Recognition of ribosomal protein S16 by an antibody Fv

A tryptophan presents its broad indole ring on a strand of 30S ribosomal protein S16, here from Bacteria candidate phyla. It shares the site with a valine, a methionine, a glutamate and several basic side chains.

Target sequence: MLTIRFQPVGRKHSKMYRVVVAEKTRSVSKKVKENLGWYNPHTKESKLNEDRIKFFVENNVEISESAFSLFKKQGLVK

Starting Fv: VH: QVQLVQSGGGVVQPGRSLKLSCLASGYTFTNYNMNWVKQRPGRGLEWIGRINPDSGSTHYNQDFKDRFTISRDKSKNTLYLQMNSLRPEDTAVYYCARSEPISFDDWGQGTLVTVSS VL: DIQMTQSPSTLSASVGDRVTITCKASENIWDFLSWYQQKPGKAPKLLIYGASILETGVPSRFSGSGSGTDFTLTISSLQPDDFATYYCGQSVDDPRTFGQGTKVEVK

Structure prediction before any mutation:
């Protein structure tokens, strides 16, 4: 089962995020299927692949609360 | 098509002030942070700071925050750089640039500022 | 502050040559590195972001590699349009910083 979620990257007190599609697993996994973009919560900057995000939304892929909130702010979901 | 059109440069005497402008078009101005970058002749690129055009929040390179102020006018889609107490070492080309999390993706054409007596 | 060091500072090359420019960060920047091209009298132009991803419209002869602290820009077959100065820049922390530049000039 695929999910969309944030993957934290960067310095401990200055984390940025990749927005990724990954398998929903119980174990620690680096099985990222696709990179959908980046989000920096400190600068509020984002770069998102809108076409791919719309594809996954239309196919009812599970979306984490954090990713959904970002997508809503960007007008990609309602 | 994103366009950043700069203006406001020129020759000024030391100790004077100058305000640079950067007119943005082709995208939603409030959705991207805007930056100023300095380039001295024969030298590299130096980040001055950024502004969030929606909130007005600014962050500066420590080397510039005393004398330089970044502002914007949301109704005019325009970014500004106010430079005070100008010195000869401020002689440079100044670029405005739009940023994303990992890059400066669009740049203005640059504005030459010359500080000489 | 994160220092970015490019090598070489100047490179003489001919059309058709394979050109390699390196960039070293003073601390880990993961893949938060971009490459820019600048021609005389012009603004920098984004070539590569995320260390290896080509910006839209950039020719495929350009490629980027590396992560952590060591990065490389490669031009597989130099064209006349590629004589320019190249800069790397990091976006992991403020102040945002750039390498000192590498000028690629006609041999």
């Amino acid at each position: 089962m695929l999910t969309i979620r944030f993957q934290p990257v960067g310095r401990k007190h200055s984390k940025m995020y990749r927005v990724v599609v990954a398998e929903k697993t119980r174990s620690v996994s680096k099985k990222v299927k696709e990179n959908l973009g980046w989000y920096n919560p400190h600068t509020k900057e984002s770069k998102l692949n809108e076409d791919r995000i719309k594809f996954f939304v239309e196919n009812n892929v599970e979306i984490s609360e954090s990713a959904f909130s970002l997508f809503k702010k960007q007008g990609l979901v309602k | 098509q994103v366009q950043l059109v700069q203006s406001g440069g020129g020759v000024v005497q030391p100790g004077r002030s100058l305000k640079l402008s950067c007119l943005a078009s082709g995208y939603t101005f409030t959705n991207y942070n805007m930056n100023w970058v300095k380039q001295r002749p024969g030298r590299g690129l130096e980040w001055i700071g950024r502004i969030n055009p929606d909130s007005g929040s600014t962050h500066y390179n420590q080397d510039f925050k005393d004398r330089f102020t970044i502002s914007r006018d949301k109704s005019k889609n325009t970014l500004y750089l106010q430079m005070n107490s100008l010195r000869p070492e401020d002689t440079a080309v100044y670029y405005c640039a739009r940023s994303e999390p990992i890059s400066f993706d669009d740049w203005g054409q640059g504005t030459l500022v010359t500080v000489s007596s | 502050d994160i220092q970015m060091t490019q090598s070489p500072s100047t490179l003489s090359a001919s059309v058709g040559d394979r050109v390699t420019i390196t960039c070293k960060a003073s601390e880990n920047i993961w893949d938060f590195l971009s490459w820019y091209q600048q021609k005389p009298g012009k603004a920098p132009k984004l070539l590569i972001y995320g260390a290896s991803i080509l910006e839209t419209g950039v020719p495929s002869r350009f490629s980027g590699s590396g992560s952590g602290t060591d990065f490389t820009l490669t031009i597989s077959s130099l064209q006349p349009d590629d004589f320019a100065t190249y800069y790397c820049g990091q976006s992991v922390d403020d102040p945002r910083t750039f390498g000192q530049g590498t000028k690629v000039e006609v041999k």

Every structure and outcome here comes from computation, not from measurement. Binder residues carry the prefix H: (heavy chain) or L: (light chain), target residues carry none, and numbering is sequential along each chain. Each step is compared with the parent sequence, the best design up to that point.

In the starting model, H:Pro101, H:Ile102, L:Tyr49 and L:Ile53 gather around that tryptophan, Trp38. Glu45 meets H:Asn33, H:Ser99 and L:Arg96, while acidic binder residues pair with Arg11, Arg18 and Lys47.

The H:E100Q + L:W30S variant is predicted to bind far less tightly than the parent sequence. H:Glu100 in CDR-H3 forms a salt bridge with Lys47, and L:Trp30 in CDR-L1 lies against Val9 and Gly10. Glutamine removes the charge and serine most of the packing surface. Either loss may matter, but the variant cannot be placed reliably on the target.

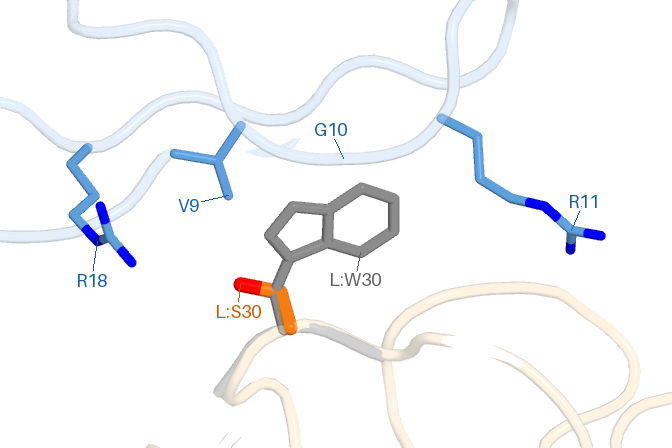
L:W30S is overlaid on the parent pose near Val9 and Gly10, with the old side chain gray, the new one orange and target residues blue. Each close-up shows one of several predicted models, with close polar atoms joined by dashes; the text counts only contacts that most of the models share.

H:R50M + H:P101S greatly weakens predicted binding. In the parent, H:Arg50 of CDR-H2 rests on Thr43, and H:Pro101 of CDR-H3 fits against Trp38, Glu45, Ser46 and Lys47. No dependable complex emerges. A flexible, polar serine may replace the proline ring poorly, although its effect cannot be separated from the methionine's.

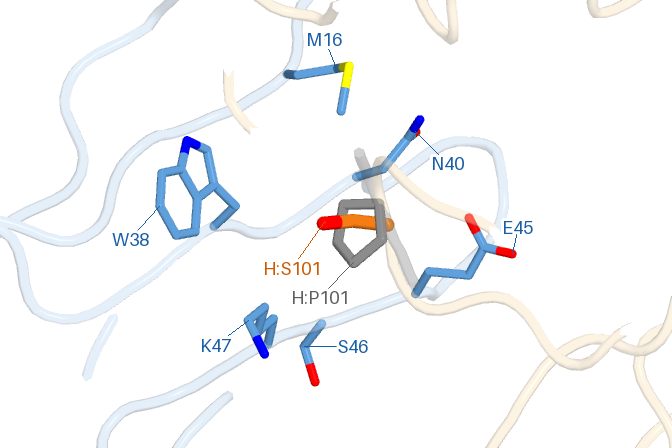
H:P101S is laid onto the parent pose beside Trp38, Glu45 and Lys47.

As for H:P101L + L:S91Q, the binder is expected to end up binding much worse. Leucine keeps H:101 nonpolar but lacks proline's backbone constraint, and glutamine enlarges a CDR-L3 residue that only grazes Met16. The new arrangement is uncertain, so crowding and altered loop shape remain conjectures.

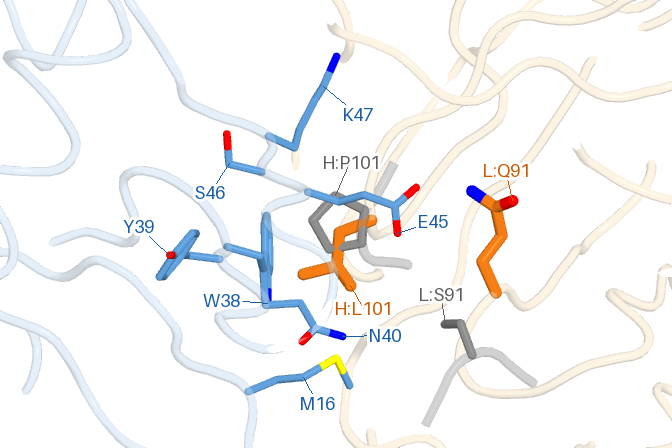
H:P101L and L:S91Q appear with Met16, Trp38 and Glu45.

Introduced into this binder, H:N52Y + L:Y49W is a large setback for modelled binding. H:Asn52 in CDR-H2 hardly reaches Lys44, whereas the framework residue L:Tyr49 lies against Trp38 and Lys47. Both substitutions add aromatic bulk that may not fit, though there is no trustworthy pose to confirm this.

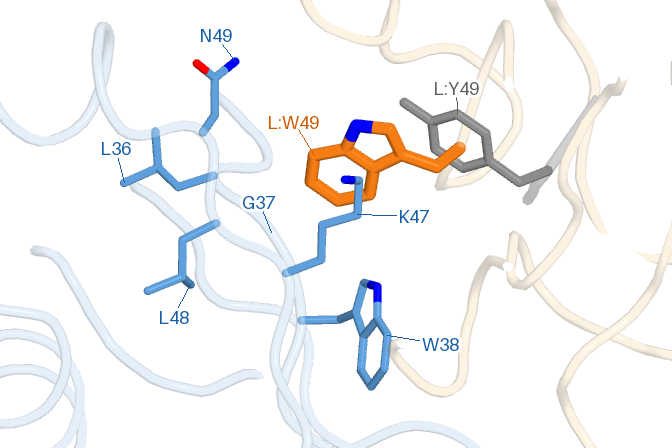
L:Y49W is shown near Trp38 and Lys47.

As a result of H:N33T + L:R96Y, much predicted affinity is lost. H:Asn33 in CDR-H1 hydrogen-bonds to Glu45 and the Thr43 backbone, and L:Arg96 in CDR-L3 forms a salt bridge with Glu45. The variant's contacts are unresolved, but removing both amide and positive charge plausibly leaves that carboxylate poorly partnered.

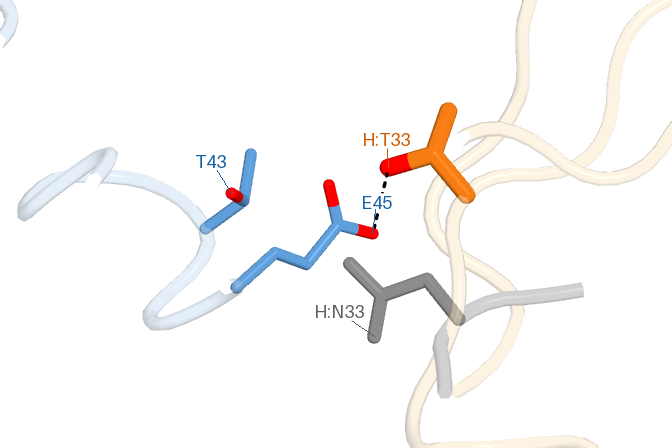
H:N33T is drawn with Thr43 and Glu45.

The modelled complex with the H:R50K + H:S99D + L:S91F variant is far weaker than the parent's. Aspartate puts a negative charge where H:Ser99 of CDR-H3 hydrogen-bonds to Glu45, which suggests repulsion. With no settled pose, the lysine near Thr43 and the bulky phenylalanine near Met16 are also possible causes.

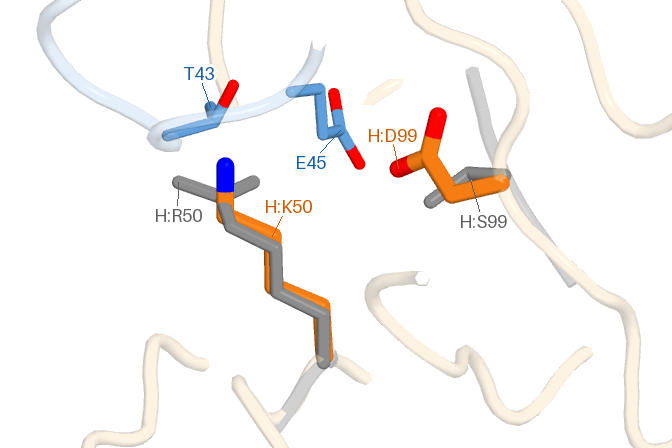
H:S99D and H:R50K are superimposed on the parent pose by Thr43 and Glu45.

H:E100D + L:P95D improves predicted binding, and the variant becomes the parent sequence. H:Asp100 retains the packing and salt bridge with Lys47, while L:95 in CDR-L3 has no persistent target contact before or after. A shorter acid may lose less freedom on pairing, but the contacts do not explain the gain.

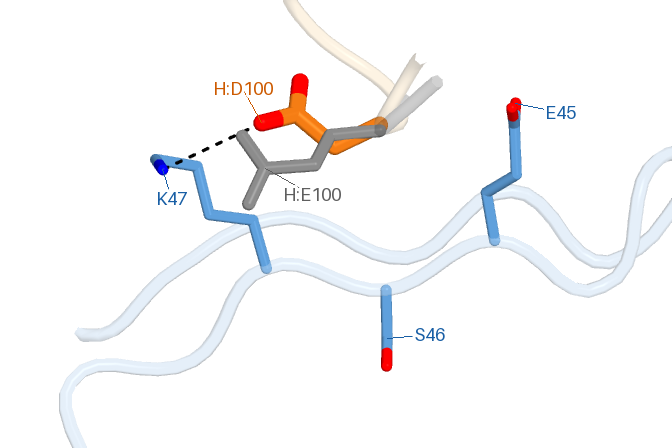
H:E100D is shown beside Glu45, Ser46 and Lys47.

With H:N31S + L:W30D, the binder ends up binding worse in the prediction. Neither residue at H:31 in CDR-H1 steadily engages the target. L:Asp30 gains a hydrogen bond to the Gly10 backbone but gives up the indole's packing against Val9 and Gly10, perhaps a poor exchange in this setting.

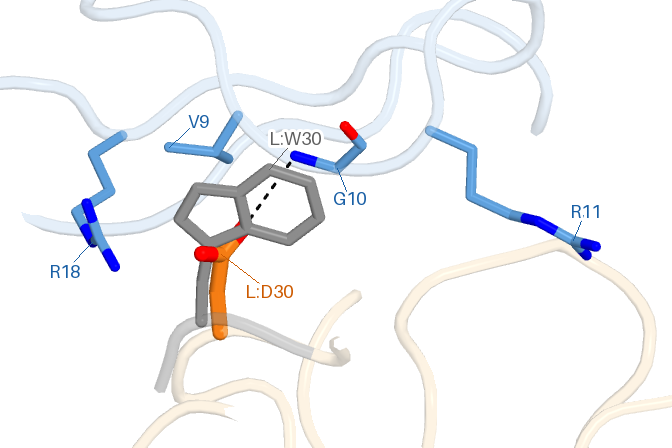
L:W30D appears with Val9, Gly10 and Arg11.

Introduced into the parent, H:D100E + L:W30Y is a setback for computed binding. H:Glu100 still pairs with Lys47, and L:Tyr30 keeps the packing against Val9 and Gly10 while adding a hydrogen bond to the Gly10 backbone. These contacts show no obvious defect, though the return to the longer acid may contribute.

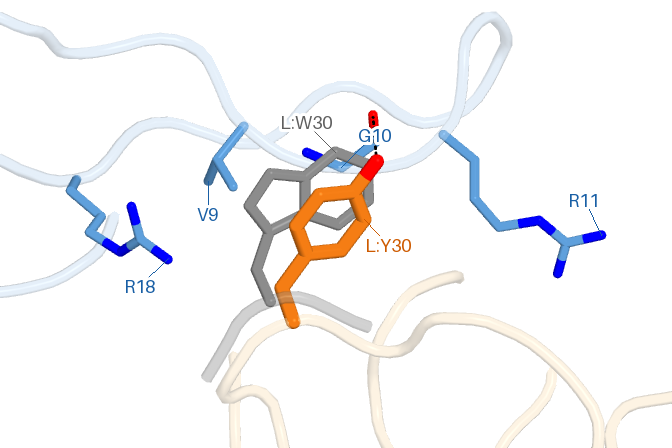
L:W30Y is drawn near Val9 and Gly10.

As a result of L:W30D + L:F32I, predicted affinity is gained, and both substitutions are carried forward. L:Phe32 in CDR-L1 touches Val9, Met16 and Trp38 in the parent, and isoleucine keeps Val9 and Met16. L:Asp30 again bonds to the Gly10 backbone, but now also rests against Val9. The same aspartate accompanies a loss when paired with H:N31S, so context matters: the smaller neighbour may let the loop settle closer, or may be favorable in itself.

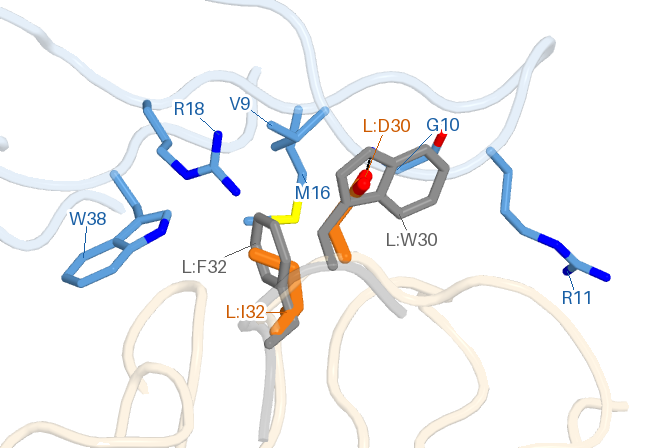
L:F32I and L:W30D are shown with Val9, Gly10, Met16 and Trp38.

The H:R50L + H:P101D + L:Y49F variant is expected to bind far less tightly than the parent sequence. It replaces an arginine that skims His42 and Thr43, removes the hydroxyl from the ring beside Trp38 and Lys47, and exchanges proline for an acid next to Glu45. Lost packing and repulsion are plausible, but the model gives no reliable geometry.

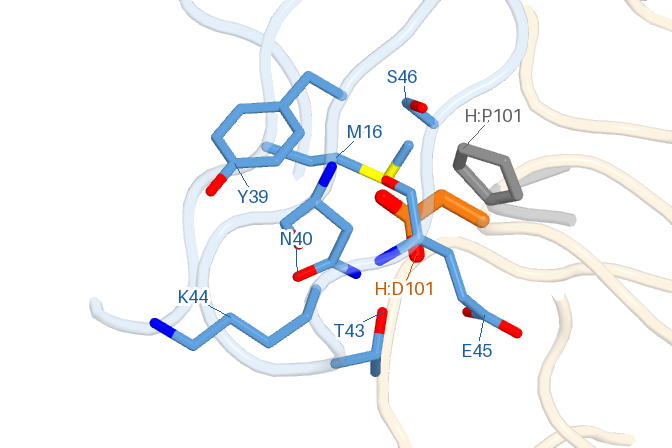
H:P101D is overlaid on the parent pose near Asn40, Glu45 and Ser46.

H:N52D + L:D31Y + L:G50S sharply weakens modelled binding. The salt bridge from L:Asp31 in CDR-L1 to Arg18 gives way to a tyrosine that hydrogen-bonds to Arg18 and lies against it and Trp38. H:Asp52 makes no lasting contact, and L:Ser50 in CDR-L2, like the glycine, only brushes Trp38. The pose shifts and L:Ile53 leaves Trp38. The added packing may not make up for the lost charge pair.

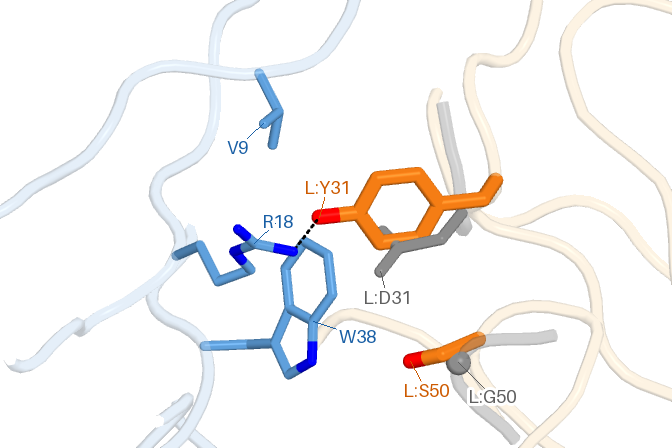
L:D31Y and L:G50S appear with Val9, Arg18 and Trp38.

As for H:N33S + L:G50Y, the binder is predicted to bind much worse. Serine may be too short to reproduce the bond from H:Asn33 to the Thr43 backbone, and tyrosine demands room where a glycine already approaches Trp38. The variant's placement is too uncertain to distinguish these explanations.

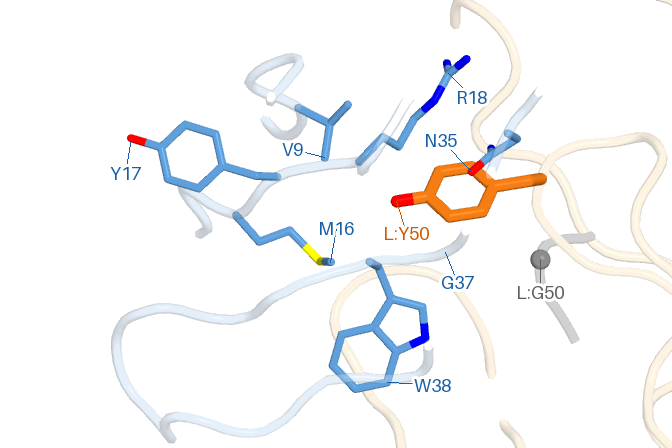
L:G50Y is shown near Arg18, Gly37 and Trp38.

Introduced into this binder, L:D31E + L:V92A + L:D94V is an improvement for predicted binding and gives the new parent sequence. L:Glu31 keeps the Arg18 salt bridge and also reaches Trp38, adding packing and a hydrogen bond. In CDR-L3, L:Ala92 gives up valine's packing against Gly10 and Arg11, and L:Val94 stays peripheral, near His42 and Thr43. Elsewhere, H:Asn33 regains its hydrogen bond to Glu45, while L:Ile53 loses Trp38. Glutamate's reach is an attractive explanation, although no variant isolates it.

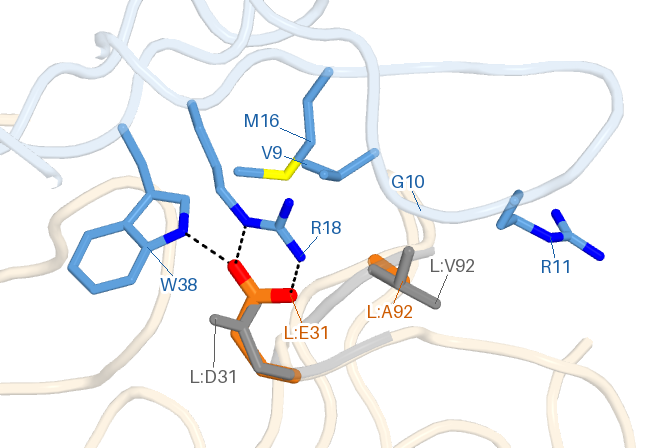
L:D31E and L:V92A are drawn with Gly10, Arg11, Arg18 and Trp38.

As a result of H:N33Y + L:I32T + L:A92Y, a great deal of computed affinity is lost. H:Tyr33 touches Thr43 and Glu45 without asparagine's hydrogen bonds. L:Thr32 keeps Met16, but both it and L:Asp30 lose Val9. H:Arg50 leaves Thr43, and H:Pro101 exchanges Lys47 for Asn40. New packing by L:Tyr92 against Gly10 and Arg11, and a salt bridge from L:Glu55 to Lys47, apparently fail to compensate.

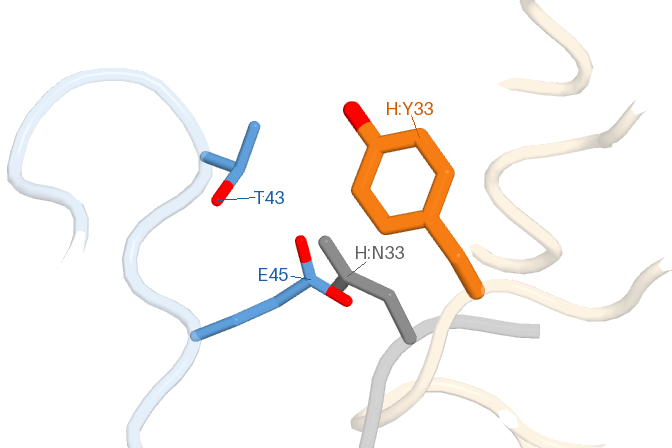
H:N33Y is shown beside Thr43 and Glu45.

The best design overall carries H:E100D + L:W30D + L:D31E + L:F32I + L:V92A + L:D94V + L:P95D. It is predicted to bind far better than the starting Fv, and its interface is modelled with confidence.

Final Fv: VH: QVQLVQSGGGVVQPGRSLKLSCLASGYTFTNYNMNWVKQRPGRGLEWIGRINPDSGSTHYNQDFKDRFTISRDKSKNTLYLQMNSLRPEDTAVYYCARSDPISFDDWGQGTLVTVSS VL: DIQMTQSPSTLSASVGDRVTITCKASENIDEILSWYQQKPGKAPKLLIYGASILETGVPSRFSGSGSGTDFTLTISSLQPDDFATYYCGQSADVDRTFGQGTKVEVK

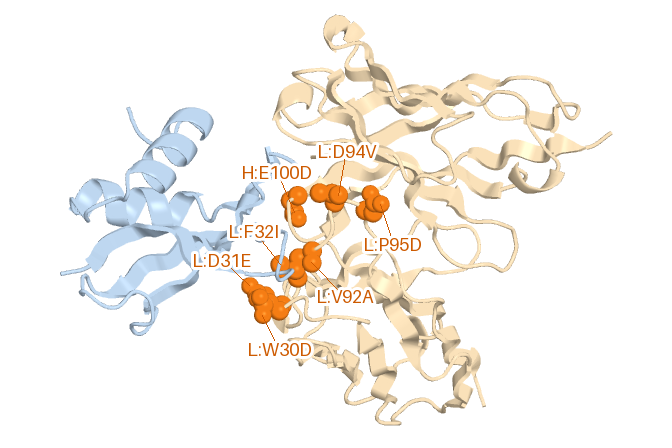
The whole final complex shows the target in pale blue and the binder in pale orange, with side chains that differ from the start as orange spheres.

The predictions favor a binder that meets this target's basic residues with acids: H:Asp100 at Lys47, L:Glu27 and L:Asp93 at Arg11, and at Arg18 an L:Glu31 long enough to reach Trp38 as well. Around Trp38, they favor keeping H:Pro101, H:Ile102 and L:Tyr49. Glu45 is best served by the hydrogen-bonding H:Asn33 and H:Ser99 and the positive L:Arg96, with H:Arg50 nearby on Thr43. The patch of Val9, Gly10 and Met16 suits an aliphatic L:Ile32 together with a backbone-binding L:Asp30.

The predictions disfavor variants that replace H:Pro101 or H:Asn33, bring acids toward Glu45, remove salt bridges, or add bulk at L:49, L:50 or L:91. Because every step combines substitutions, these preferences are firmer for the combinations than for any single residue.